Reading a nanobody's interface with a Roadblock/LAMTOR2 protein

The surface this binder covers combines a helical face, where hydrophobic side chains lie among positive charges, with a neighbouring patch of strands and loops. It belongs to a Roadblock/LAMTOR2 domain-containing protein from the Terrabacteria group, and the binder is a nanobody. All structures and outcomes here come from computation and remain unverified by measurement.

The target sequence: MALRTLLQELILDDARAAAVGGMDGTLVEAVVKEGGVDLGRMAADLATLMKLGAFCARKLDGGDLDAVSVTMDRLALLVMALTPEHFVAVVLRAGGNVARARLAIKKRRSELVEQLT

The starting nanobody, numbered sequentially like the target: QVQLQESGGGLVQAGGSLRLSCAASGSISSIDVMGWYRQAPGKQRELLASILLNIILEYADSVKDRFTISRDNAKNTVYLQINSLKPEDTAVYYCNSEFLKFRGNDPDYWGQGTQVTVSS

Predicted structure:
Amino acid sequence: MALRTLLQELILDDARAAAVGGMDGTLVEAVVKEGGVDLGRMAADLATLMKLGAFCARKLDGGDLDAVSVTMDRLALLVMALTPEHFVAVVLRAGGNVARARLAIKKRRSELVEQLT
Amino acid sequence: QVQLQESGGGLVQAGGSLRLSCAASGSISSIDVMGWYRQAPGKQRELLASILLNIILEYADSVKDRFTISRDNAKNTVYLQINSLKPEDTAVYYCNSEFLKFRGNDPDYWGQGTQVTVSS
């Protein structure tokens, strides 16, 4: 309930979807606007993406992975680490403000983490 | 609960080759990284090679020209081909597996090890 509400607050005018998933590939919660991408069906794929990022961070001696963003012709995807085993993902339209989405997640980080502990 | 079983060690002449195998069983869907380590008497255990899923490979600089890691997901097995062996490669060789997290990515499970002895 509270987690779903927090995810709904992450969806802005140009946002299409948000989800929380685990590094084990499970879906915890997902919200989507009409016409948005169903991130719930991608939970395992998003976990794989974050594992690739985490492994690369280790190889580069870059410290802990914080975020991965993917920009595309029609969409932007932002995935951020929340807990040692969970991440949050947001999909935006093309030209969507990734920096604003990142800030919105950071502002709600404590509350998101509380729902996952 | 992942069980790992190494095989393929033994006594070999310098310049020779061995193929080490590590078979995984149990909760194999939770295995992200498989790696090979070795520990010589009186030395610390050292990473030799690792493989993420079947995509990204990593090698220690000391062995990258001589050792090859590969993974057969159908058999849940990782291999280490070790070529041009030298007496200093003599050690117990261990397989490990890891489930990746954002933090605390230490190996989760270890095999019992297989001895490799290289004679001059």

The nanobody's CDR1 and CDR2 loops meet the helical face at target Lys51, Leu52, Phe55 and Lys59, while CDR3 reaches across to target Met23 and Pro84. Every substitution is in the binder, and each mutant is built on and compared with the current lead, initially this starting design.

Is it true that Lys101Ile+Phe102Leu+Arg103Lys would leave binding unaffected? In CDR3, Lys101 touches target Glu85, and Arg103 forms a salt bridge with target Asp64. Phe102 fills a largely hydrophobic pocket lined by target Met23, Met50, Leu65, Ala81, Pro84, His86 and Phe87.

No, predicted binding rises, and this mutant becomes the current lead. Leu102 keeps much of the pocket and a backbone hydrogen bond to target Pro84, which Ile101 and Lys103 now also touch. Some hydrophobic contacts on the helical face and the Asp64 salt bridge go, but binder Glu58 pairs with target Lys59, binder Asp106 pairs with target Arg58, and binder Gly104 hydrogen-bonds to target Asp64. The loop may sit better overall, though no single substitution can claim the credit.

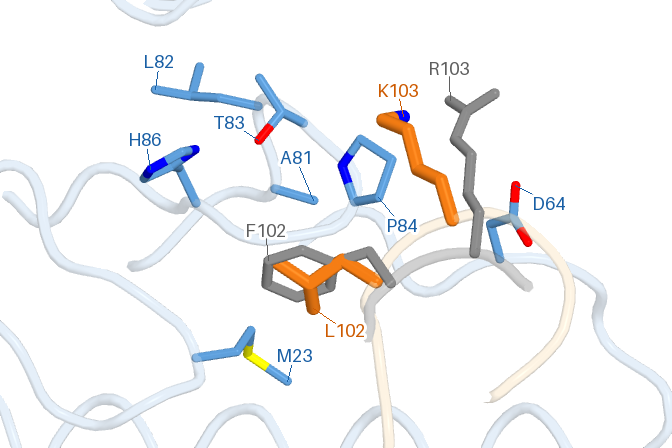
Phe102Leu and Arg103Lys, with old side chains gray, new ones orange, and target residues including Met23, Asp64 and Pro84 blue. Dashes in these pictures mark polar contacts in a single prediction; the text follows the consensus of the predictions, so the two can differ.

Tell me, does Glu98Leu+Leu102Tyr compromise binding? In CDR3, Glu98 pairs with target Arg58, and Leu102 occupies the pocket.

Yes, predicted binding is severely compromised, and no reliable complex emerges. Removing a salt bridge and putting a polar hydroxyl in a greasy pocket could each contribute.

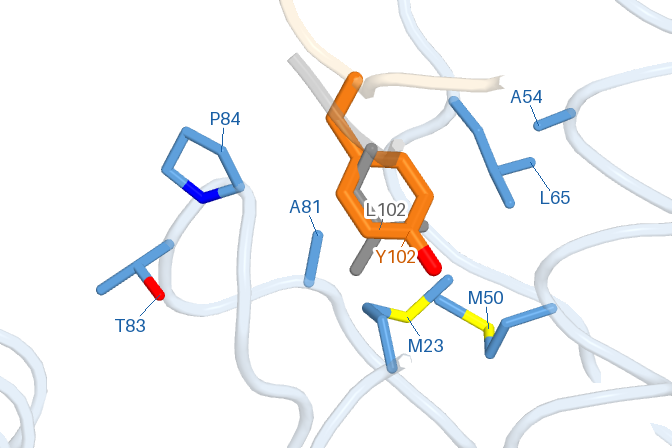
Leu102Tyr among target Met23, Met50, Leu65 and Pro84.

What verdict would you give Leu102Met+Lys103Pro? Beside the pocket residue Leu102, Lys103 rests against target Asp64, Thr83 and Pro84.

Very unfavourable; predicted binding falls steeply, leaving the binder's placement uncertain. Methionine is hydrophobic but more flexible than leucine, and proline may distort the backbone next to the pocket.

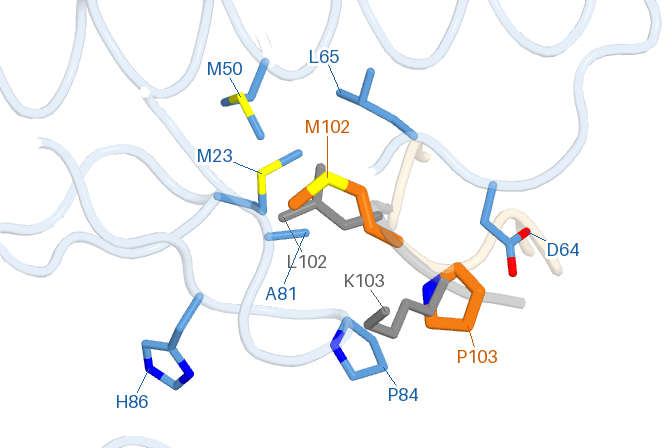
Leu102Met and Lys103Pro near target Met23, Asp64 and Pro84.

Does Ser30Asp+Gly104Glu strengthen the binder's hold? Ser30 in CDR1 grazes target Asp24 and Lys51, and the backbone of Gly104 in CDR3 hydrogen-bonds to target Asp64.

No, modelled binding gets weaker. Asp30 finds no stable partner, Glu104 only brushes Asp64, and contacts with target Phe55, Thr83 and Phe87 are lost elsewhere. Plausibly the loop needs glycine's flexibility, or the new acid repels Asp64.

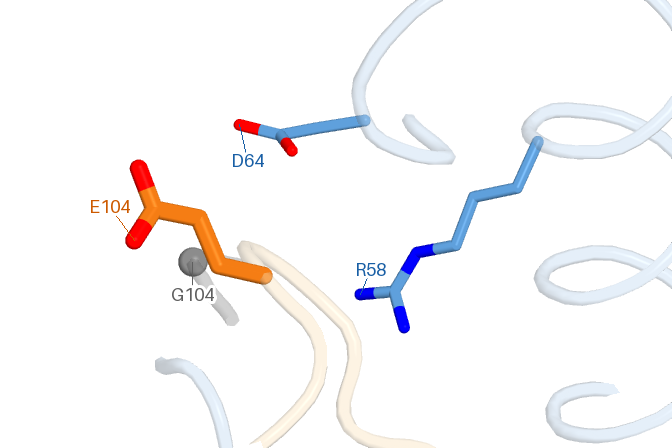
Gly104Glu beside target Arg58 and Asp64.

Would you say Asp32Tyr+Ile56Phe+Lys103Leu pushes affinity up or down? Asp32 in CDR1 pairs with target Lys51, Ile56 in CDR2 leans on target Phe55, and Lys103 borders the pocket.

Down, in the prediction, with no dependable arrangement of the chains. Tyrosine cannot make the salt bridge, a possible cost that we cannot separate from the other substitutions.

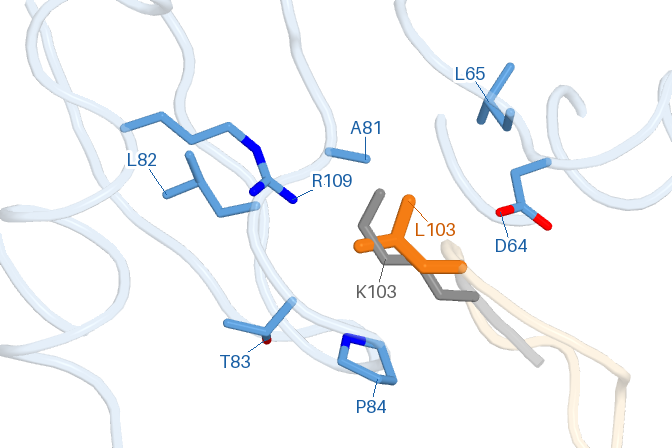
Lys103Leu near target Asp64, Thr83, Pro84 and Arg109.

Is it true that Glu98Gly+Leu102Ile+Lys103Arg would make no difference? The old residues supply a salt bridge to target Arg58, the pocket filling, and packing at its rim.

No, predicted binding drops sharply, and the binder cannot be placed with confidence. Isoleucine matches leucine in size but branches nearer the backbone, so shape may matter, although its companions cloud that inference.

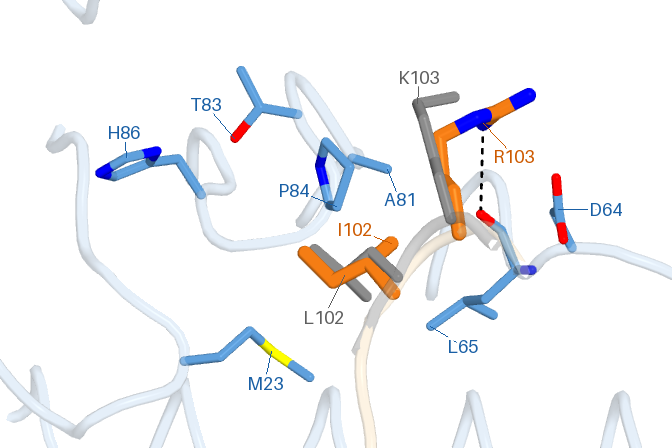
Leu102Ile and Lys103Arg near target Met23, Asp64 and Pro84.

Tell me, does Leu102Tyr alone compromise binding? Leu102 nestles against target Met23, Met50, Ala81, Pro84 and Phe87.

Yes, predicted binding suffers badly, with no convincing complex. This substitution is therefore enough by itself to do the damage. The starting phenylalanine did fit, so the extra hydroxyl may be too long or too polar for the pocket.

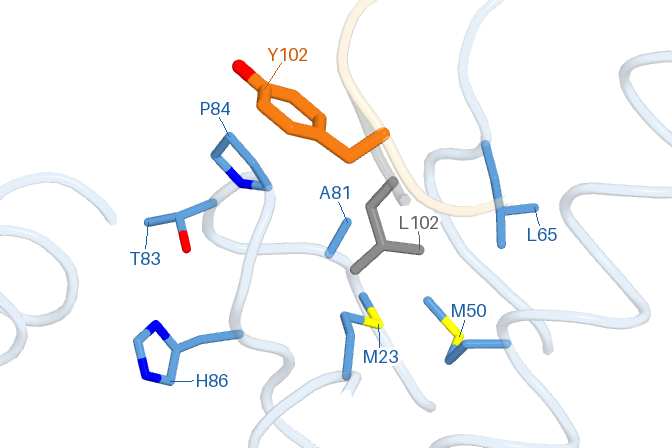
Leu102Tyr with target Met23, Met50, Ala81 and Pro84.

What verdict would you give Asp106Glu? Asp106 in CDR3 forms a salt bridge with target Arg58.

Neutral; predicted binding is about flat, and the current lead stays. The longer acid loses the bridge and approaches the like-charged target Glu85. New contacts from binder Val33, Glu58 and Phe99 to target Phe55, Lys59 and Met23, respectively, may compensate.

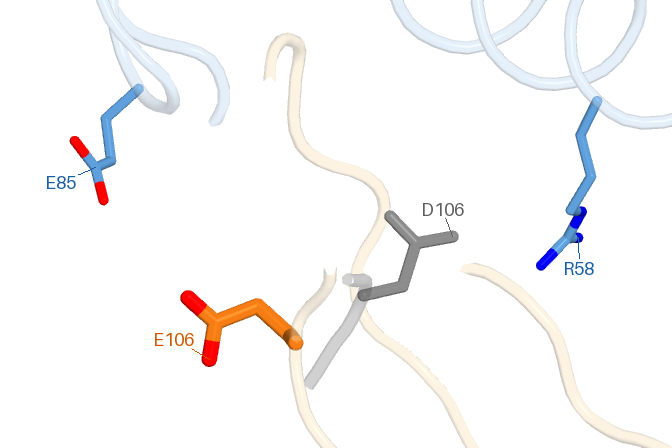
Asp106Glu with target Arg58 and Glu85.

Does Ser29Gly+Leu100Glu strengthen the hold? Ser29 in CDR1 has no lasting contact, whereas Leu100 in CDR3 lies against target Lys51 and Phe55.

No, modelled binding gets much weaker, and the binding geometry is unresolved. An acid might seem to suit Lys51, but the aromatic ring and lysine's hydrocarbon stem probably prefer a hydrophobic neighbour. A cost from Gly29 remains possible.

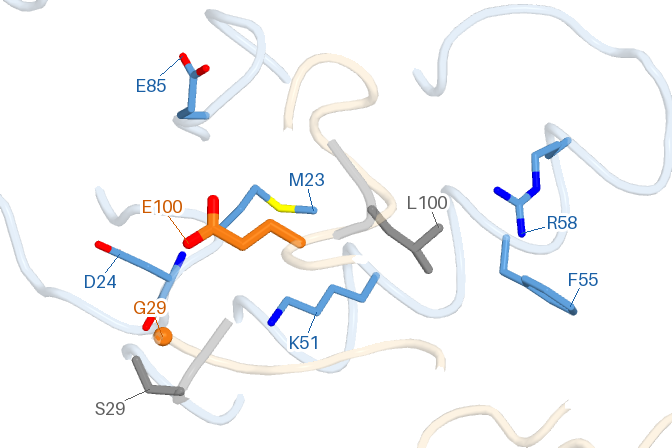
Leu100Glu and Ser29Gly laid onto the earlier design's pose, with target Asp24, Lys51 and Phe55.

In your opinion, does Ile55Pro+Ile56Tyr+Leu102Phe push affinity up or down? In CDR2, Ile55 skims target Leu52 and Ile56 touches target Phe55, while Leu102 holds the pocket.

Far down, by prediction, with no trustworthy placement. Phenylalanine occupied the pocket at the start, so reshaping CDR2 with a proline and a bulky ring is also a reasonable suspect.

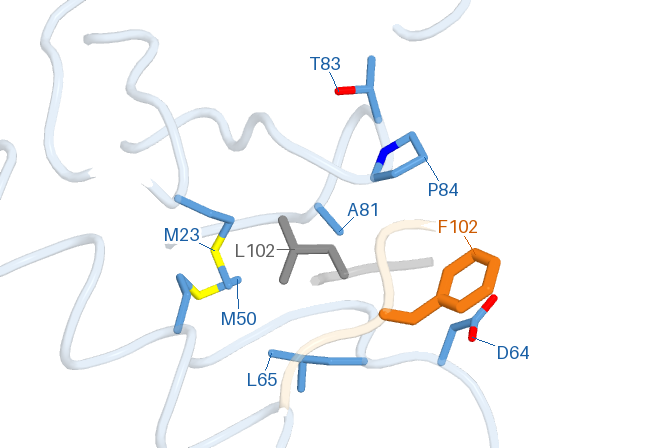
Leu102Phe laid onto the earlier design's pose, among target Met23, Met50 and Pro84.

Is it true that Asn105Arg+Asp108Glu would leave binding unaffected? Neither CDR3 residue touches the target consistently.

No, predicted binding rises, making this the current lead. The new side chains also lack stable contacts, so direct interactions do not explain the gain.

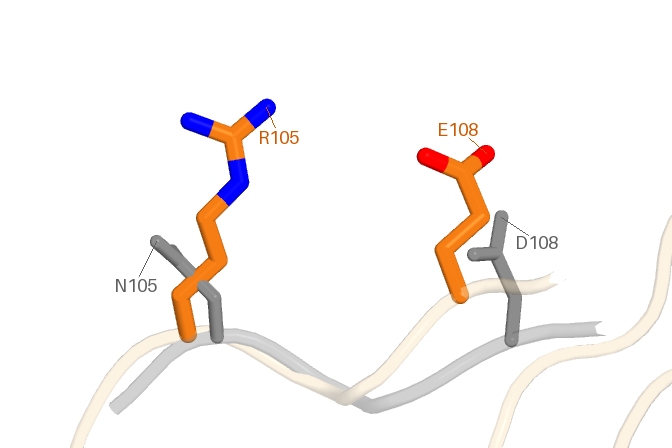
Asn105Arg and Asp108Glu, with no target residue near enough to draw.

Tell me, does Leu52Ile+Ile56Asp+Ile101Pro compromise binding? Binder Leu52 in CDR2 touches target Leu52 and Phe55, and Ile56 also meets Phe55. Ile101 rests on target Pro84 and hydrogen-bonds through its backbone to target Arg58.

Yes, heavily in the prediction, and no credible complex forms. Aspartate brings charge to a hydrophobic patch and proline constrains CDR3; either might be responsible.

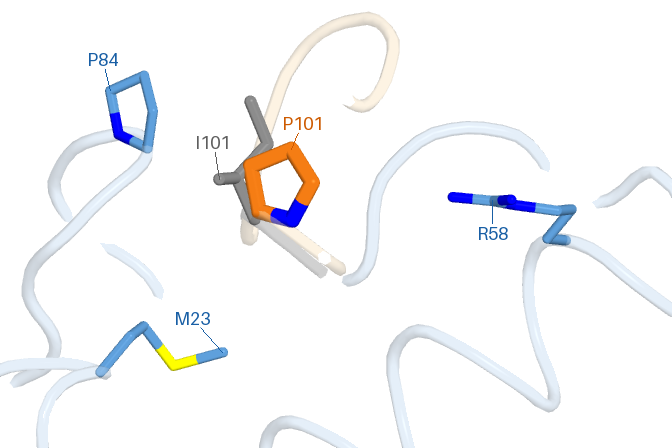
Ile101Pro near target Met23, Arg58 and Pro84.

What verdict would you give Glu98Arg? In the current lead, Glu98 no longer keeps a regular contact with the target.

Favourable; predicted binding goes up, and this becomes the current lead. Arg98 merely brushes target Phe55, too little to explain the gain. Evidently the acid is dispensable in this background, despite the positive target surface.

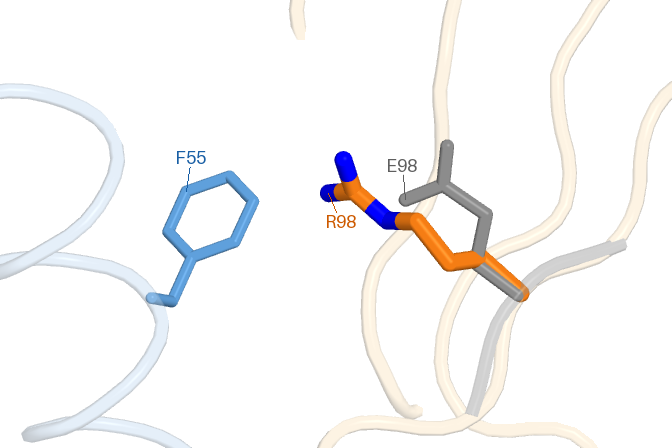
Glu98Arg beside target Phe55.

Does Leu52Pro+Leu100Ile+Lys103Gly strengthen the hold? Both binder leucines touch target Phe55, with position 52 also meeting target Leu52 and position 100 target Lys51. Lys103 lies against target Thr83 and Pro84.

No, modelled binding weakens. Pro52 retains only Phe55, Ile100 adds a backbone hydrogen bond to Lys51 but leaves Phe55, and Gly103 makes only glancing contact. Binder Gly104 also loses its bond to target Asp64. These losses apparently outweigh packing gained elsewhere.

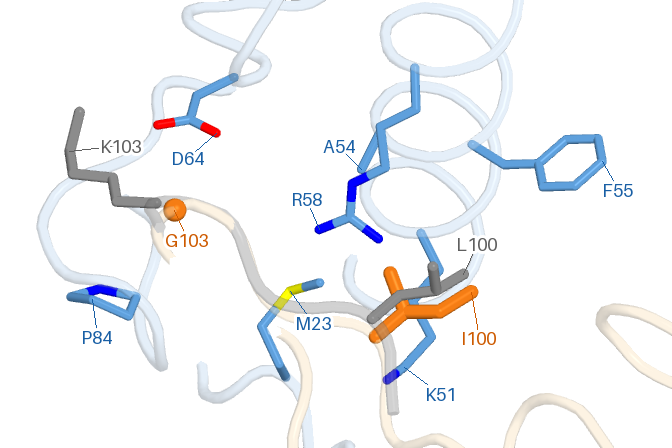
Lys103Gly and Leu100Ile with target Lys51, Phe55, Asp64 and Pro84.

Which way do you think Asn54Gly+Leu57Pro+Phe99Gln pushes affinity? Asn54 and Leu57 in CDR2 and Phe99 in CDR3 now have no persistent target contacts.

Up, according to the prediction, so this becomes the current lead. The replacements stay clear of the target too, but binder Leu53 gains contact with target Leu52, and binder Lys103 with target Leu82. Altered loop shapes may be bringing other residues into place.

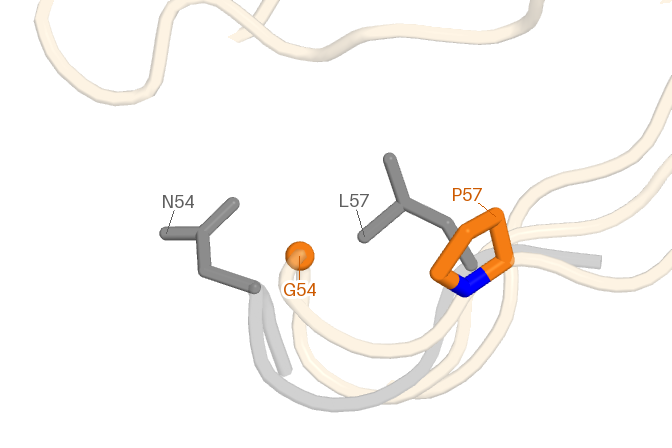
Asn54Gly and Leu57Pro, with no target residue close enough to show.

Is it true that Ile101Lys+Leu102Phe+Lys103Arg, restoring the starting residues, would leave binding unaffected? Ile101 meets target Arg58 and Pro84, Leu102 fills the pocket, and Lys103 lies along target Ala81 to Pro84.

No, predicted binding drops greatly. Lys101 gains a salt bridge to target Glu85, and Phe102 touches more of the pocket. Yet Arg103 trades that stretch for target Asp64, binder Leu100 leaves target Phe55, and binder Gly104 loses its hydrogen bonds to target Arg58 and Asp64. A fuller pocket seems to come at the expense of the surrounding loop's fit.

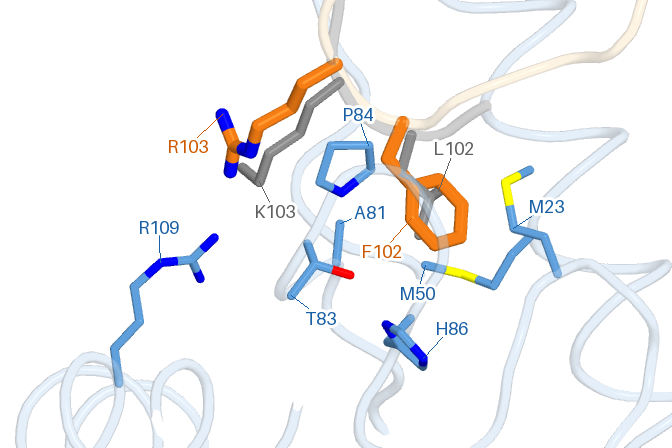
Leu102Phe and Lys103Arg near target Met23, Met50, Pro84 and Arg109.

Tell me, does Glu58Asp+Leu102Arg compromise binding? Binder Glu58 in CDR2 pairs with target Lys59, and Leu102 sits in the pocket.

Yes, predicted binding is severely compromised, with no clear docking arrangement. Burying a charge among hydrophobic residues is probably costly, and the shorter acid may also struggle to reach Lys59.

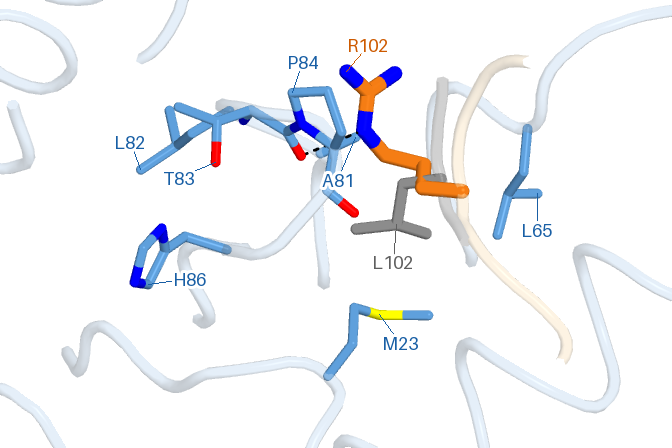
Leu102Arg among target Met23, Leu65, Ala81 and Pro84.

The best design overall carries Asn54Gly+Leu57Pro+Glu98Arg+Phe99Gln+Lys101Ile+Phe102Leu+Arg103Lys+Asn105Arg+Asp108Glu. It is predicted to bind far better than the start, though its modelled interface is only moderately certain.

Its sequence: QVQLQESGGGLVQAGGSLRLSCAASGSISSIDVMGWYRQAPGKQRELLASILLGIIPEYADSVKDRFTISRDNAKNTVYLQINSLKPEDTAVYYCNSRQLILKGRDPEYWGQGTQVTVSS

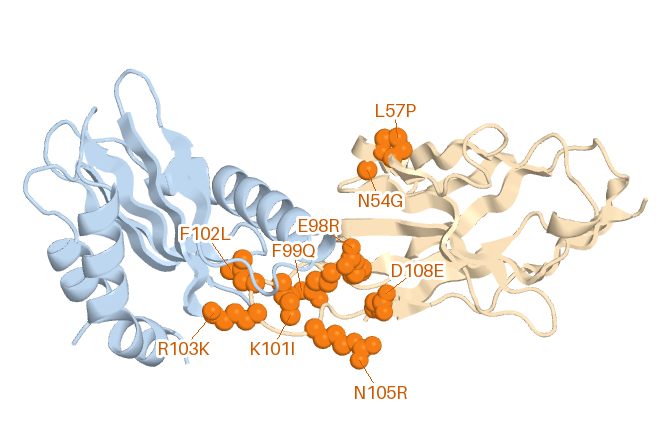
The final complex, with the target pale blue, the binder pale orange, and side chains that differ from the start as orange spheres.

So what does this target want? The predictions favour leucine at binder position 102, in the pocket around target Met23, Met50 and Phe87, with its backbone bonded to target Pro84. Every mutant replacing that leucine fares much worse, though only tyrosine is tested alone. Around it, they favour hydrophobic Ile101, Lys103 lying along the pocket's rim, and Gly104, whose backbone bonds to target Arg58 and Asp64.

On the helical face, they favour hydrophobic binder residues: Val33, Leu52 and Leu100 against target Phe55, and Leu53 against target Leu52. Binder Asp32, Glu58 and Asp106 supply acids for target Lys51, Lys59 and Arg58, respectively, although the last bridge can be traded away with little predicted change.

The predictions argue against tyrosine at 102 and, less directly, against charge in the pocket or on the hydrophobic patch and prolines at contacting positions. They also favour exploring loop residues that scarcely touch the target, and judging the fit of the whole loop, since a side chain that touches more does not necessarily make a better design.